How does a small protein grip a surface crowded with arginines, whose side chains are flexible, charged and costly to strip of water? That is the problem posed by this site on a DUF222 domain-containing protein from Microbacterium humi, where arginine-rich helices lie beside a tail ending in tryptophan.

The target sequence: MSLDMQSAAIRTPTILGALVAKAAAYQEILDDPHKVRHLADMLTLAPLMTGRDLRGEPSLKRLEKRRMGNAVGRARMGADRDALLAWFPHDLDDRIRRLARVQEW

The starting design, an 88-residue minibinder: MKIKNIKLTFSSIKEEDGIVHLSFDAIVNGELPFSVFADVYEDGTVVVFGAPMVDGDEKTIDKAKKKIKKLIEKEAKKLVKEFKKANQ

Here is the predicted structure of the unmutated complex.
């Protein structure tokens, strides 16, 4: 738990933590009529990542990396991409790139 | 488990805030696709990132990422040089 600038009496979740939670929701909820919304939420958050988030701090676990990678792949093509273009008509690819950035090679 | 070929397809190049962003698709052995990106900074640093687009054996994925990274670092530097020359 970090007490940096967030220690102003309120603890907030990290952007990376929120992304992990959304990736889990996307992957695990069967027959969710709002399935693509989880991807859209991730793509809303992706541009907000900090250098600490981009370096994977705390480090992503194996399952978390898999779910994040799946979200990136699903956002790039098919029906999920088509739906996401309505949400992000001008910058979808940049948002996908930013989301993928958390898995530096 | 042996990597026999990698087909790299360039997709896009774009400069924003002094950083050149490149996108590629890579297909390993005709069956394991990756979404691959590179950010190239003004000082010549290349950062490669991305993800496999399907589930696969982790050992194979890790080996593929290392090989793809080397290819991308070389190709990205070449493409950025050509991009900047064209946009002088």

All structures and outcomes here come from computation, and none from an experiment.

In the starting model, the binder's fourth strand pairs with the target's tail, and side chains from its sheet and helix gather around target Trp105. Other sheet residues meet target Arg76, Arg97 and Arg101. Each variant is made from, and compared with, the best design so far, which we call the working design.

Is it fair to say that the D55E variant outperforms the working design? No, it is predicted to bind far worse. Asp55, in a binder loop, only grazes target Arg66. Glutamate keeps the charge and adds one methylene, yet the binder can no longer be placed reliably on the target. So faint a contact does not explain so large a loss.

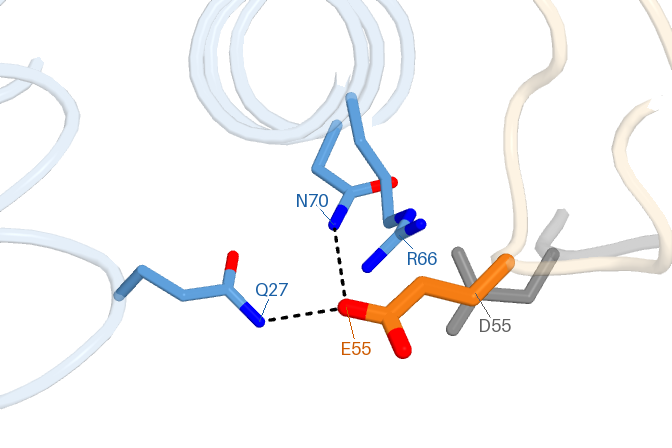
D55E with target Gln27, Arg66 and Asn70, showing the old side chain in gray, the new one in orange and the target's residues in blue. Dashes in these pictures mark polar contacts in a single prediction; the text follows the consensus of the predictions, so the two can differ.

Should we expect V36Y to boost binding? No, expect a steep decline. Val36, on the binder's third strand, rests against target Trp105, and with tyrosine there the model finds no convincing complex. An aromatic ring can be a good partner for tryptophan, but a space that suits valine may have no room for one.

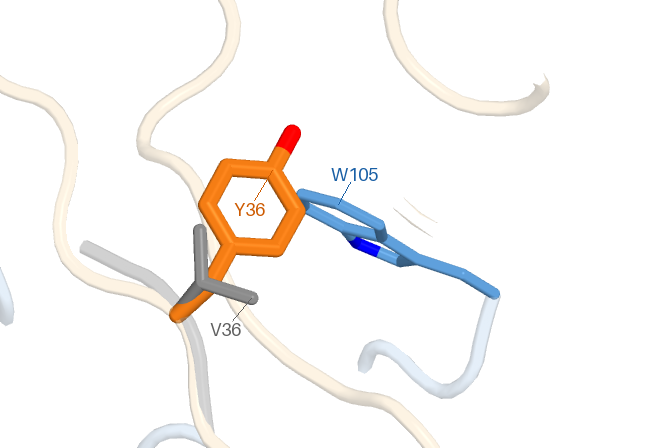
V36Y overlaid on the earlier pose, with target Trp105.

With V48E/M53I, does the binder become less sticky toward the target? Yes, much less, by prediction. Val48, on the binder's fourth strand, touches target Trp105 and shares a backbone hydrogen bond with it, while the binder's loop residue Met53 lies against target Gly73 and Met77. The variant has no dependable bound arrangement. A carboxylate beside the tryptophan could be costly, as could a shorter, branched side chain in the loop, and we cannot separate the two.

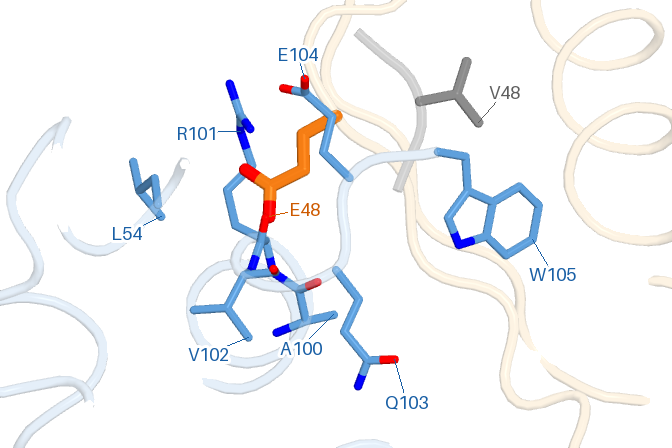
V48E overlaid on the earlier pose, with target Leu54 and Ala100 through Trp105.

Would G50R bind more weakly than the working design, or more strongly? Far more weakly, the model predicts. Gly50, on the binder's fourth strand, hydrogen-bonds through its backbone to target Gln103 and Trp105. With arginine, the binder's placement becomes uncertain. Glycine probably permits a close approach that a long side chain obstructs, and the added positive charge may be unwelcome too.

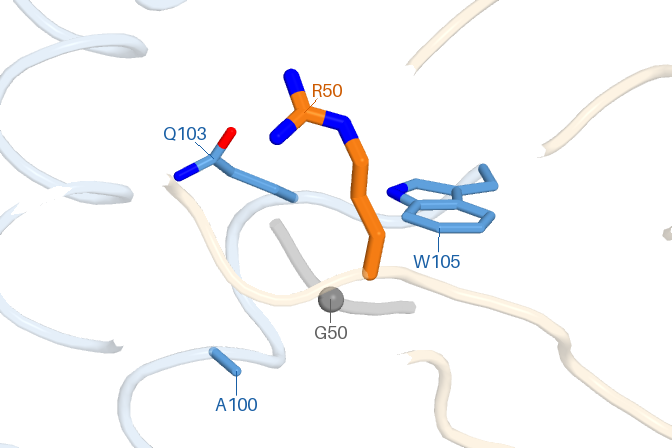
G50R overlaid on the earlier pose, with target Ala100, Gln103 and Trp105.

How should we characterise the outcome of F24Y/F49Q? Predicted binding is severely impaired. Phe24, on the binder's second strand, merely brushes target Arg76, whereas Phe49, on the fourth, lies across target Arg97, Ala100 and Arg101. No clear complex emerges for the variant. Arginine's hydrocarbon stem and flat tip both suit an aromatic neighbour, so losing the Phe49 ring is the likelier cause, though neither mutation is tested alone.

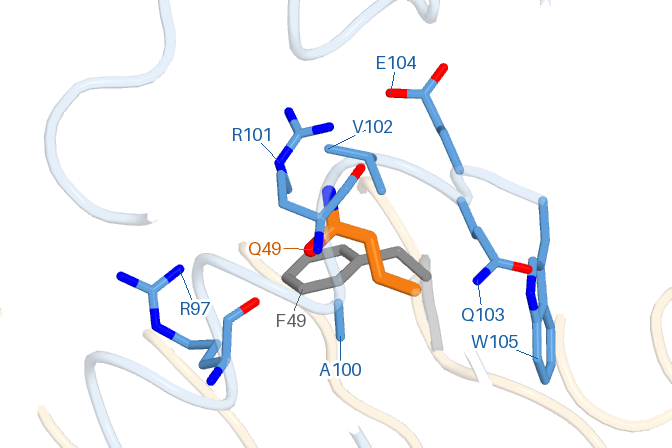
F49Q overlaid on the earlier pose, with target Arg97 and Ala100 through Trp105.

Can we say that D39N/G50M outperforms the working design? No, its modelled binding falls far short. Asp39, on the binder's third strand, forms salt bridges with target Arg97 and Arg101, and binder Gly50 bonds to the target's tail. The variant cannot be docked with confidence. Asparagine removes a complementary charge, methionine adds bulk where there was no side chain, and either could be responsible.

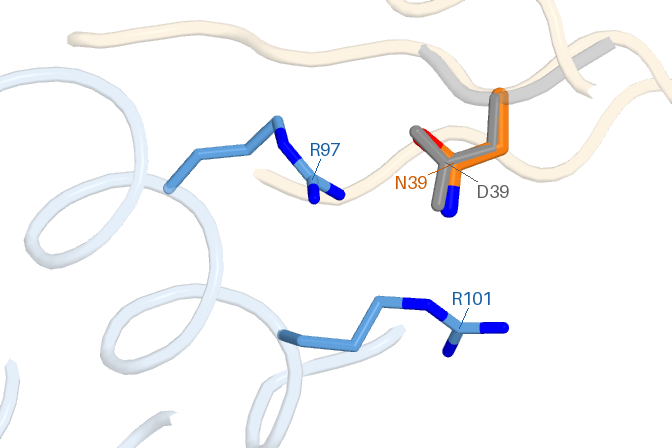
D39N overlaid on the earlier pose, with target Arg97 and Arg101.

Is K65S likely to boost binding? No, a sharp decline is predicted. Lys65, in the binder's helix, leans on target Trp105, and with serine the model settles on no trustworthy pose. Lysine carries four methylenes beneath its charge, and these plausibly give the tryptophan a wall that serine is too short to supply.

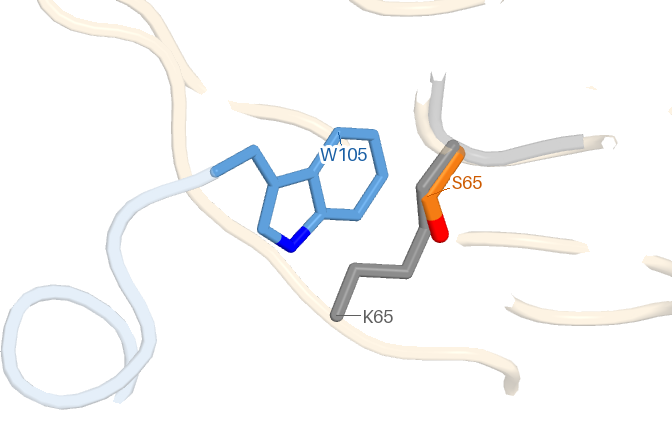
K65S overlaid on the earlier pose, with target Trp105.

Does I27L/S35A make the binder less sticky? No, it is predicted to be much stickier, and it becomes the working design. Binder position 27, on the second strand, has no lasting target contact before or after. On the third strand, Ser35 touches and hydrogen-bonds to target Arg76, while Ala35 keeps only the packing. Elsewhere, binder Asp55 gains a salt bridge to target Arg74, and binder Phe37 and Glu58 stop packing against target Arg76 and Arg62, respectively. The serine's hydrogen bond seems dispensable, perhaps because water serves the arginine as well, but neither mutation can take the credit alone.

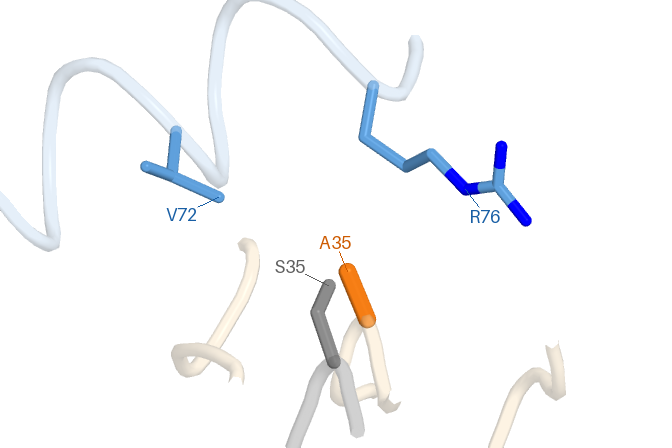
S35A with target Val72 and Arg76.

Would I72V weaken binding or strengthen it? Probably neither, since the prediction is about level. Neither isoleucine nor valine at this position in the binder's helix keeps hold of the target, so trimming one carbon appears to be tolerated. The working design retains Ile72.

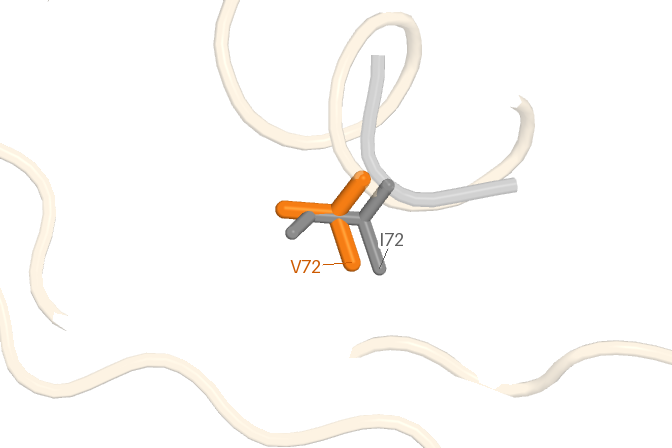
I72V, with no target residue near enough to draw.

How does K63E fare? Predicted binding improves, and the mutation joins I27L/S35A in the working design. This position in the binder's helix makes no persistent target contact with either side chain, so contacts do not explain the gain. Swapping a positive charge for a negative one might suit an arginine-rich target at a distance, or might help the binder's own helix.

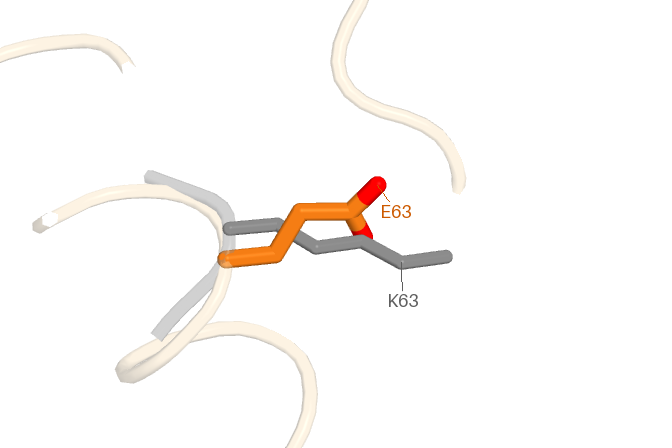
K63E, with no target residue near enough to draw.

Is it true that F34L/E58P outperforms the working design? No, it is computed to bind far worse. On the binder's third strand, Leu34 still touches target Trp105, as Phe34 does. In the helix, Glu58 forms a salt bridge with target Arg62, which Pro58 hardly reaches. The binder shifts, and its Lys14 and Glu16 lose the salt bridges they make in the working design with target Asp94 and Arg98, respectively. A smaller partner for the tryptophan, a lost charge or proline's constrained backbone could each contribute.

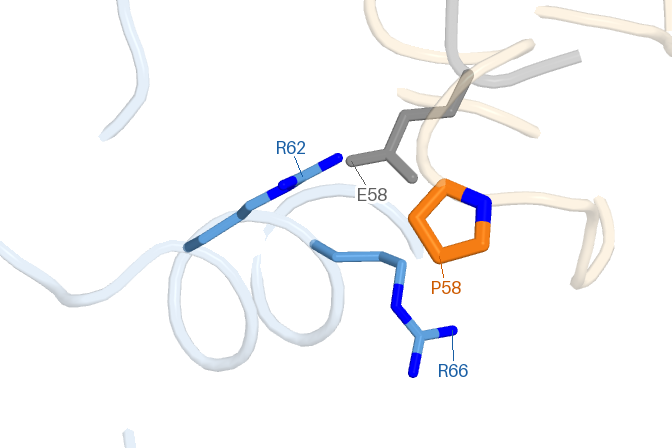
E58P with target Arg62 and Arg66.

Should we expect a boost from K14A? No, expect a large drop. Lys14, on the binder's first strand, pairs with target Asp94 but also sits near the like-charged target Arg97. Alanine gives up both encounters, and the bridge from binder Asp55 to target Arg74 disappears as well. The lysine's attraction seems to be worth more than its repulsion costs.

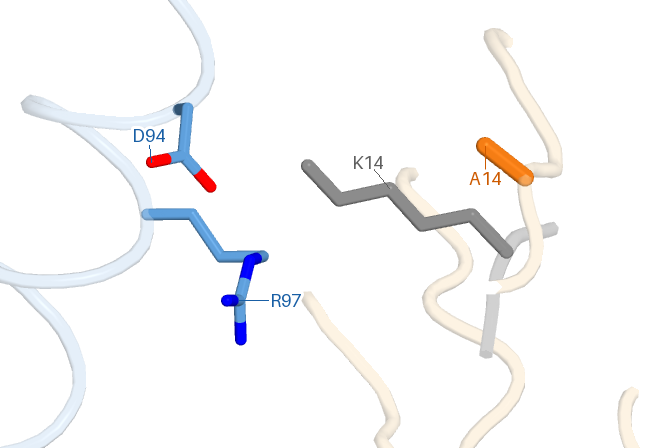
K14A with target Asp94 and Arg97.

With E16A/F34I, is the binder less sticky? Yes, far less in the model. Glu16, on the binder's first strand, bridges to target Arg98, while Ala16 holds nothing. Binder Ile34 stays against target Trp105. Binder Leu22 gains a backbone hydrogen bond to target Arg97, and binder Phe37 regains target Arg76, but hydrogen bonds from binder His21 to target Arg97 and from binder Tyr41 to target Arg101 vanish. Both replacements of Phe34 accompany large predicted losses, yet each comes with a second mutation, so the ring's value remains unproven.

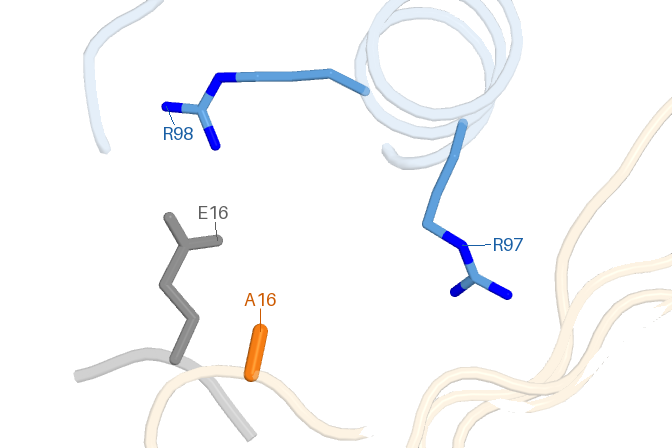
E16A with target Arg97 and Arg98.

Would Y41L/D43S bind more weakly or more strongly? More weakly, by prediction. Tyr41, on the binder's third strand, rests on target Arg55 and hydrogen-bonds to target Arg101, while Asp43, in the following loop, forms a salt bridge with that same Arg55. Neither replacement maintains a target contact, and binder Glu16 loses target Arg98. A ring and a carboxylate appear to serve this arginine well, though their separate shares are unknown.

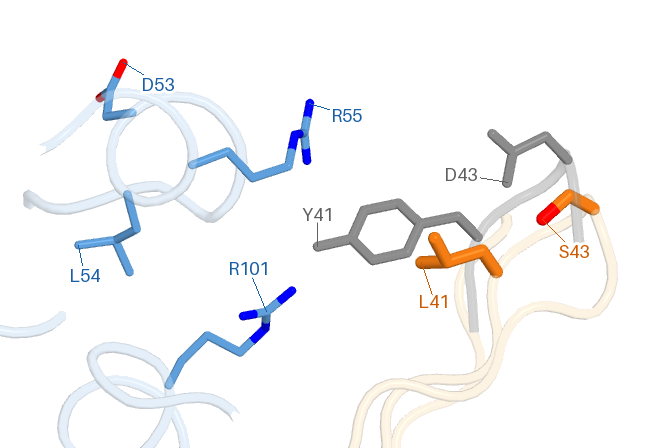
Y41L/D43S with target Asp53, Leu54, Arg55 and Arg101.

What is the binding outcome of D39E? It is predicted to be badly impaired. In the working design, Asp39 on the binder's third strand bridges to target Arg101. Glu39 keeps that bridge and even adds packing against the arginine, so the contacts leave the loss unexplained. The longer side chain may need a strained conformation to reach the same partner.

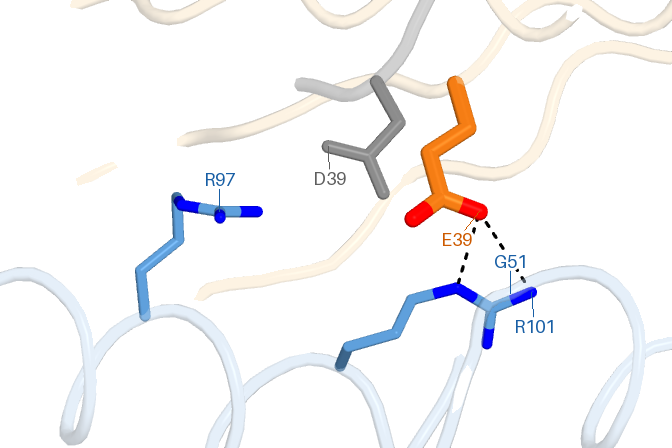
D39E with target Gly51, Arg97 and Arg101.

Does K65L outperform the working design? No, its predicted binding is far poorer. Lys65 in the binder's helix lies against target Trp105, and leucine might seem a natural partner for that ring, yet no credible complex results. Since serine also fares badly here, the position may need lysine's reach, flexibility or charge, which neither replacement offers.

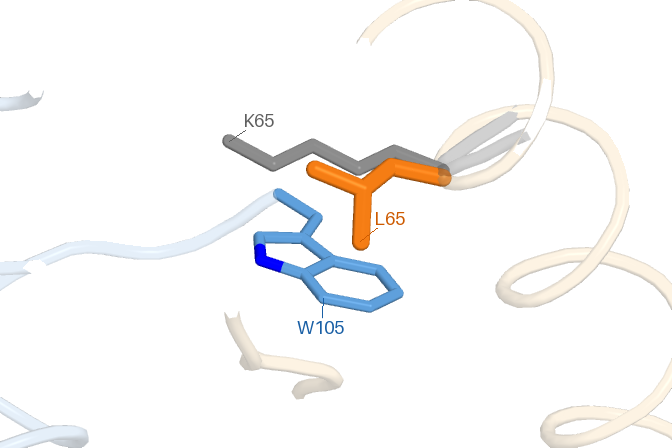
K65L overlaid on the earlier pose, with target Trp105.

Can we expect Y41F to boost binding? No, expect a decline. Only a hydroxyl leaves the binder's third strand, but Phe41 loses both the hydrogen bond to target Arg101 and the packing against target Arg55. This single mutation suggests that the hydroxyl tethers the ring where it can serve both arginines.

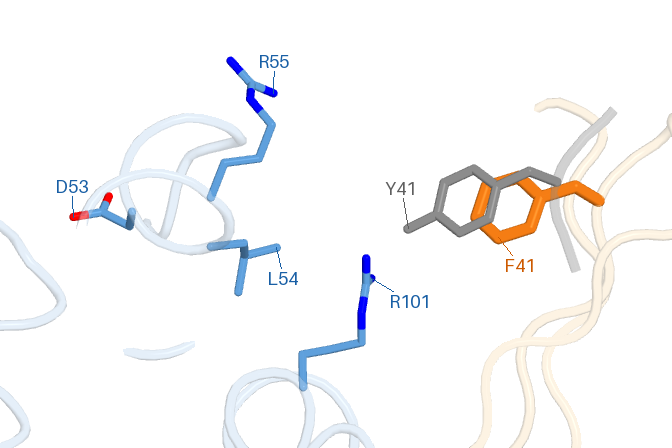
Y41F with target Asp53, Leu54, Arg55 and Arg101.

Does P33K/D55E leave the binder less sticky? Yes, it is predicted to be much less so. Pro33, on the binder's third strand, skims target Met77, and binder Asp55 bridges from its loop to target Arg74. Neither new residue keeps a target contact, and the bridge from binder Glu16 to target Arg98 also goes. The poor showing of D55E alone in the starting design casts suspicion on the glutamate, although P33K may contribute.

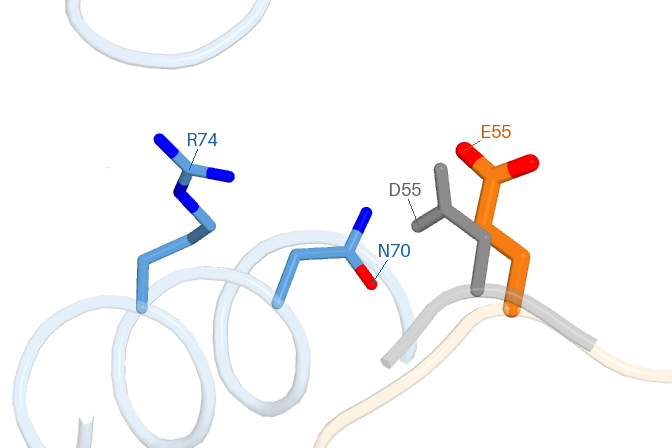
D55E with target Asn70 and Arg74.

The best design overall carries I27L/S35A/K63E. Its complex is modelled with confidence, and it is predicted to bind far better than the starting design.

Its sequence: MKIKNIKLTFSSIKEEDGIVHLSFDALVNGELPFAVFADVYEDGTVVVFGAPMVDGDEKTIDEAKKKIKKLIEKEAKKLVKEFKKANQ

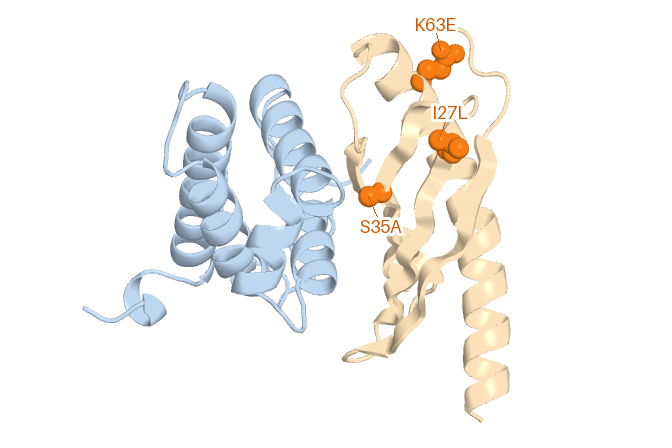
The whole final complex, with the target pale blue, the binder pale orange and the side chains that differ from the start as orange spheres.

What, then, does this target want? The predictions favor a binder strand paired with the target's tail, with valine at position 48 and glycine at 50, and a fitted enclosure for target Trp105 made from binder Phe34, Val36, Val48, Lys65, Ile68 and Lys69. Single mutations speak most directly for a compact side chain at 36, none at 50 and lysine at 65.

For the target's arginines, the predictions favor aromatic rings together with well-placed carboxylates. Binder Phe37 and Phe49 cover target Arg97 and Ala100, and binder Tyr41, hydroxyl included, spans target Arg55 and Arg101. Around them, naming the binder's residue first, Glu16 pairs with Arg98, Asp25 with Arg76, Asp39 with Arg101, Asp43 with Arg55, Asp55 with Arg74 and Glu58 with Arg62, while Lys14 answers Asp94. In the binder, Leu27 and Ala35 are favored as a pair, as is Glu63 away from the contact surface.

The predictions argue against crowding the target's tail, stripping away its arginines' partners, and lengthening binder Asp39 or Asp55 to glutamate. At this site, the modelled binding appears to depend on a side chain's reach and shape as well as its charge.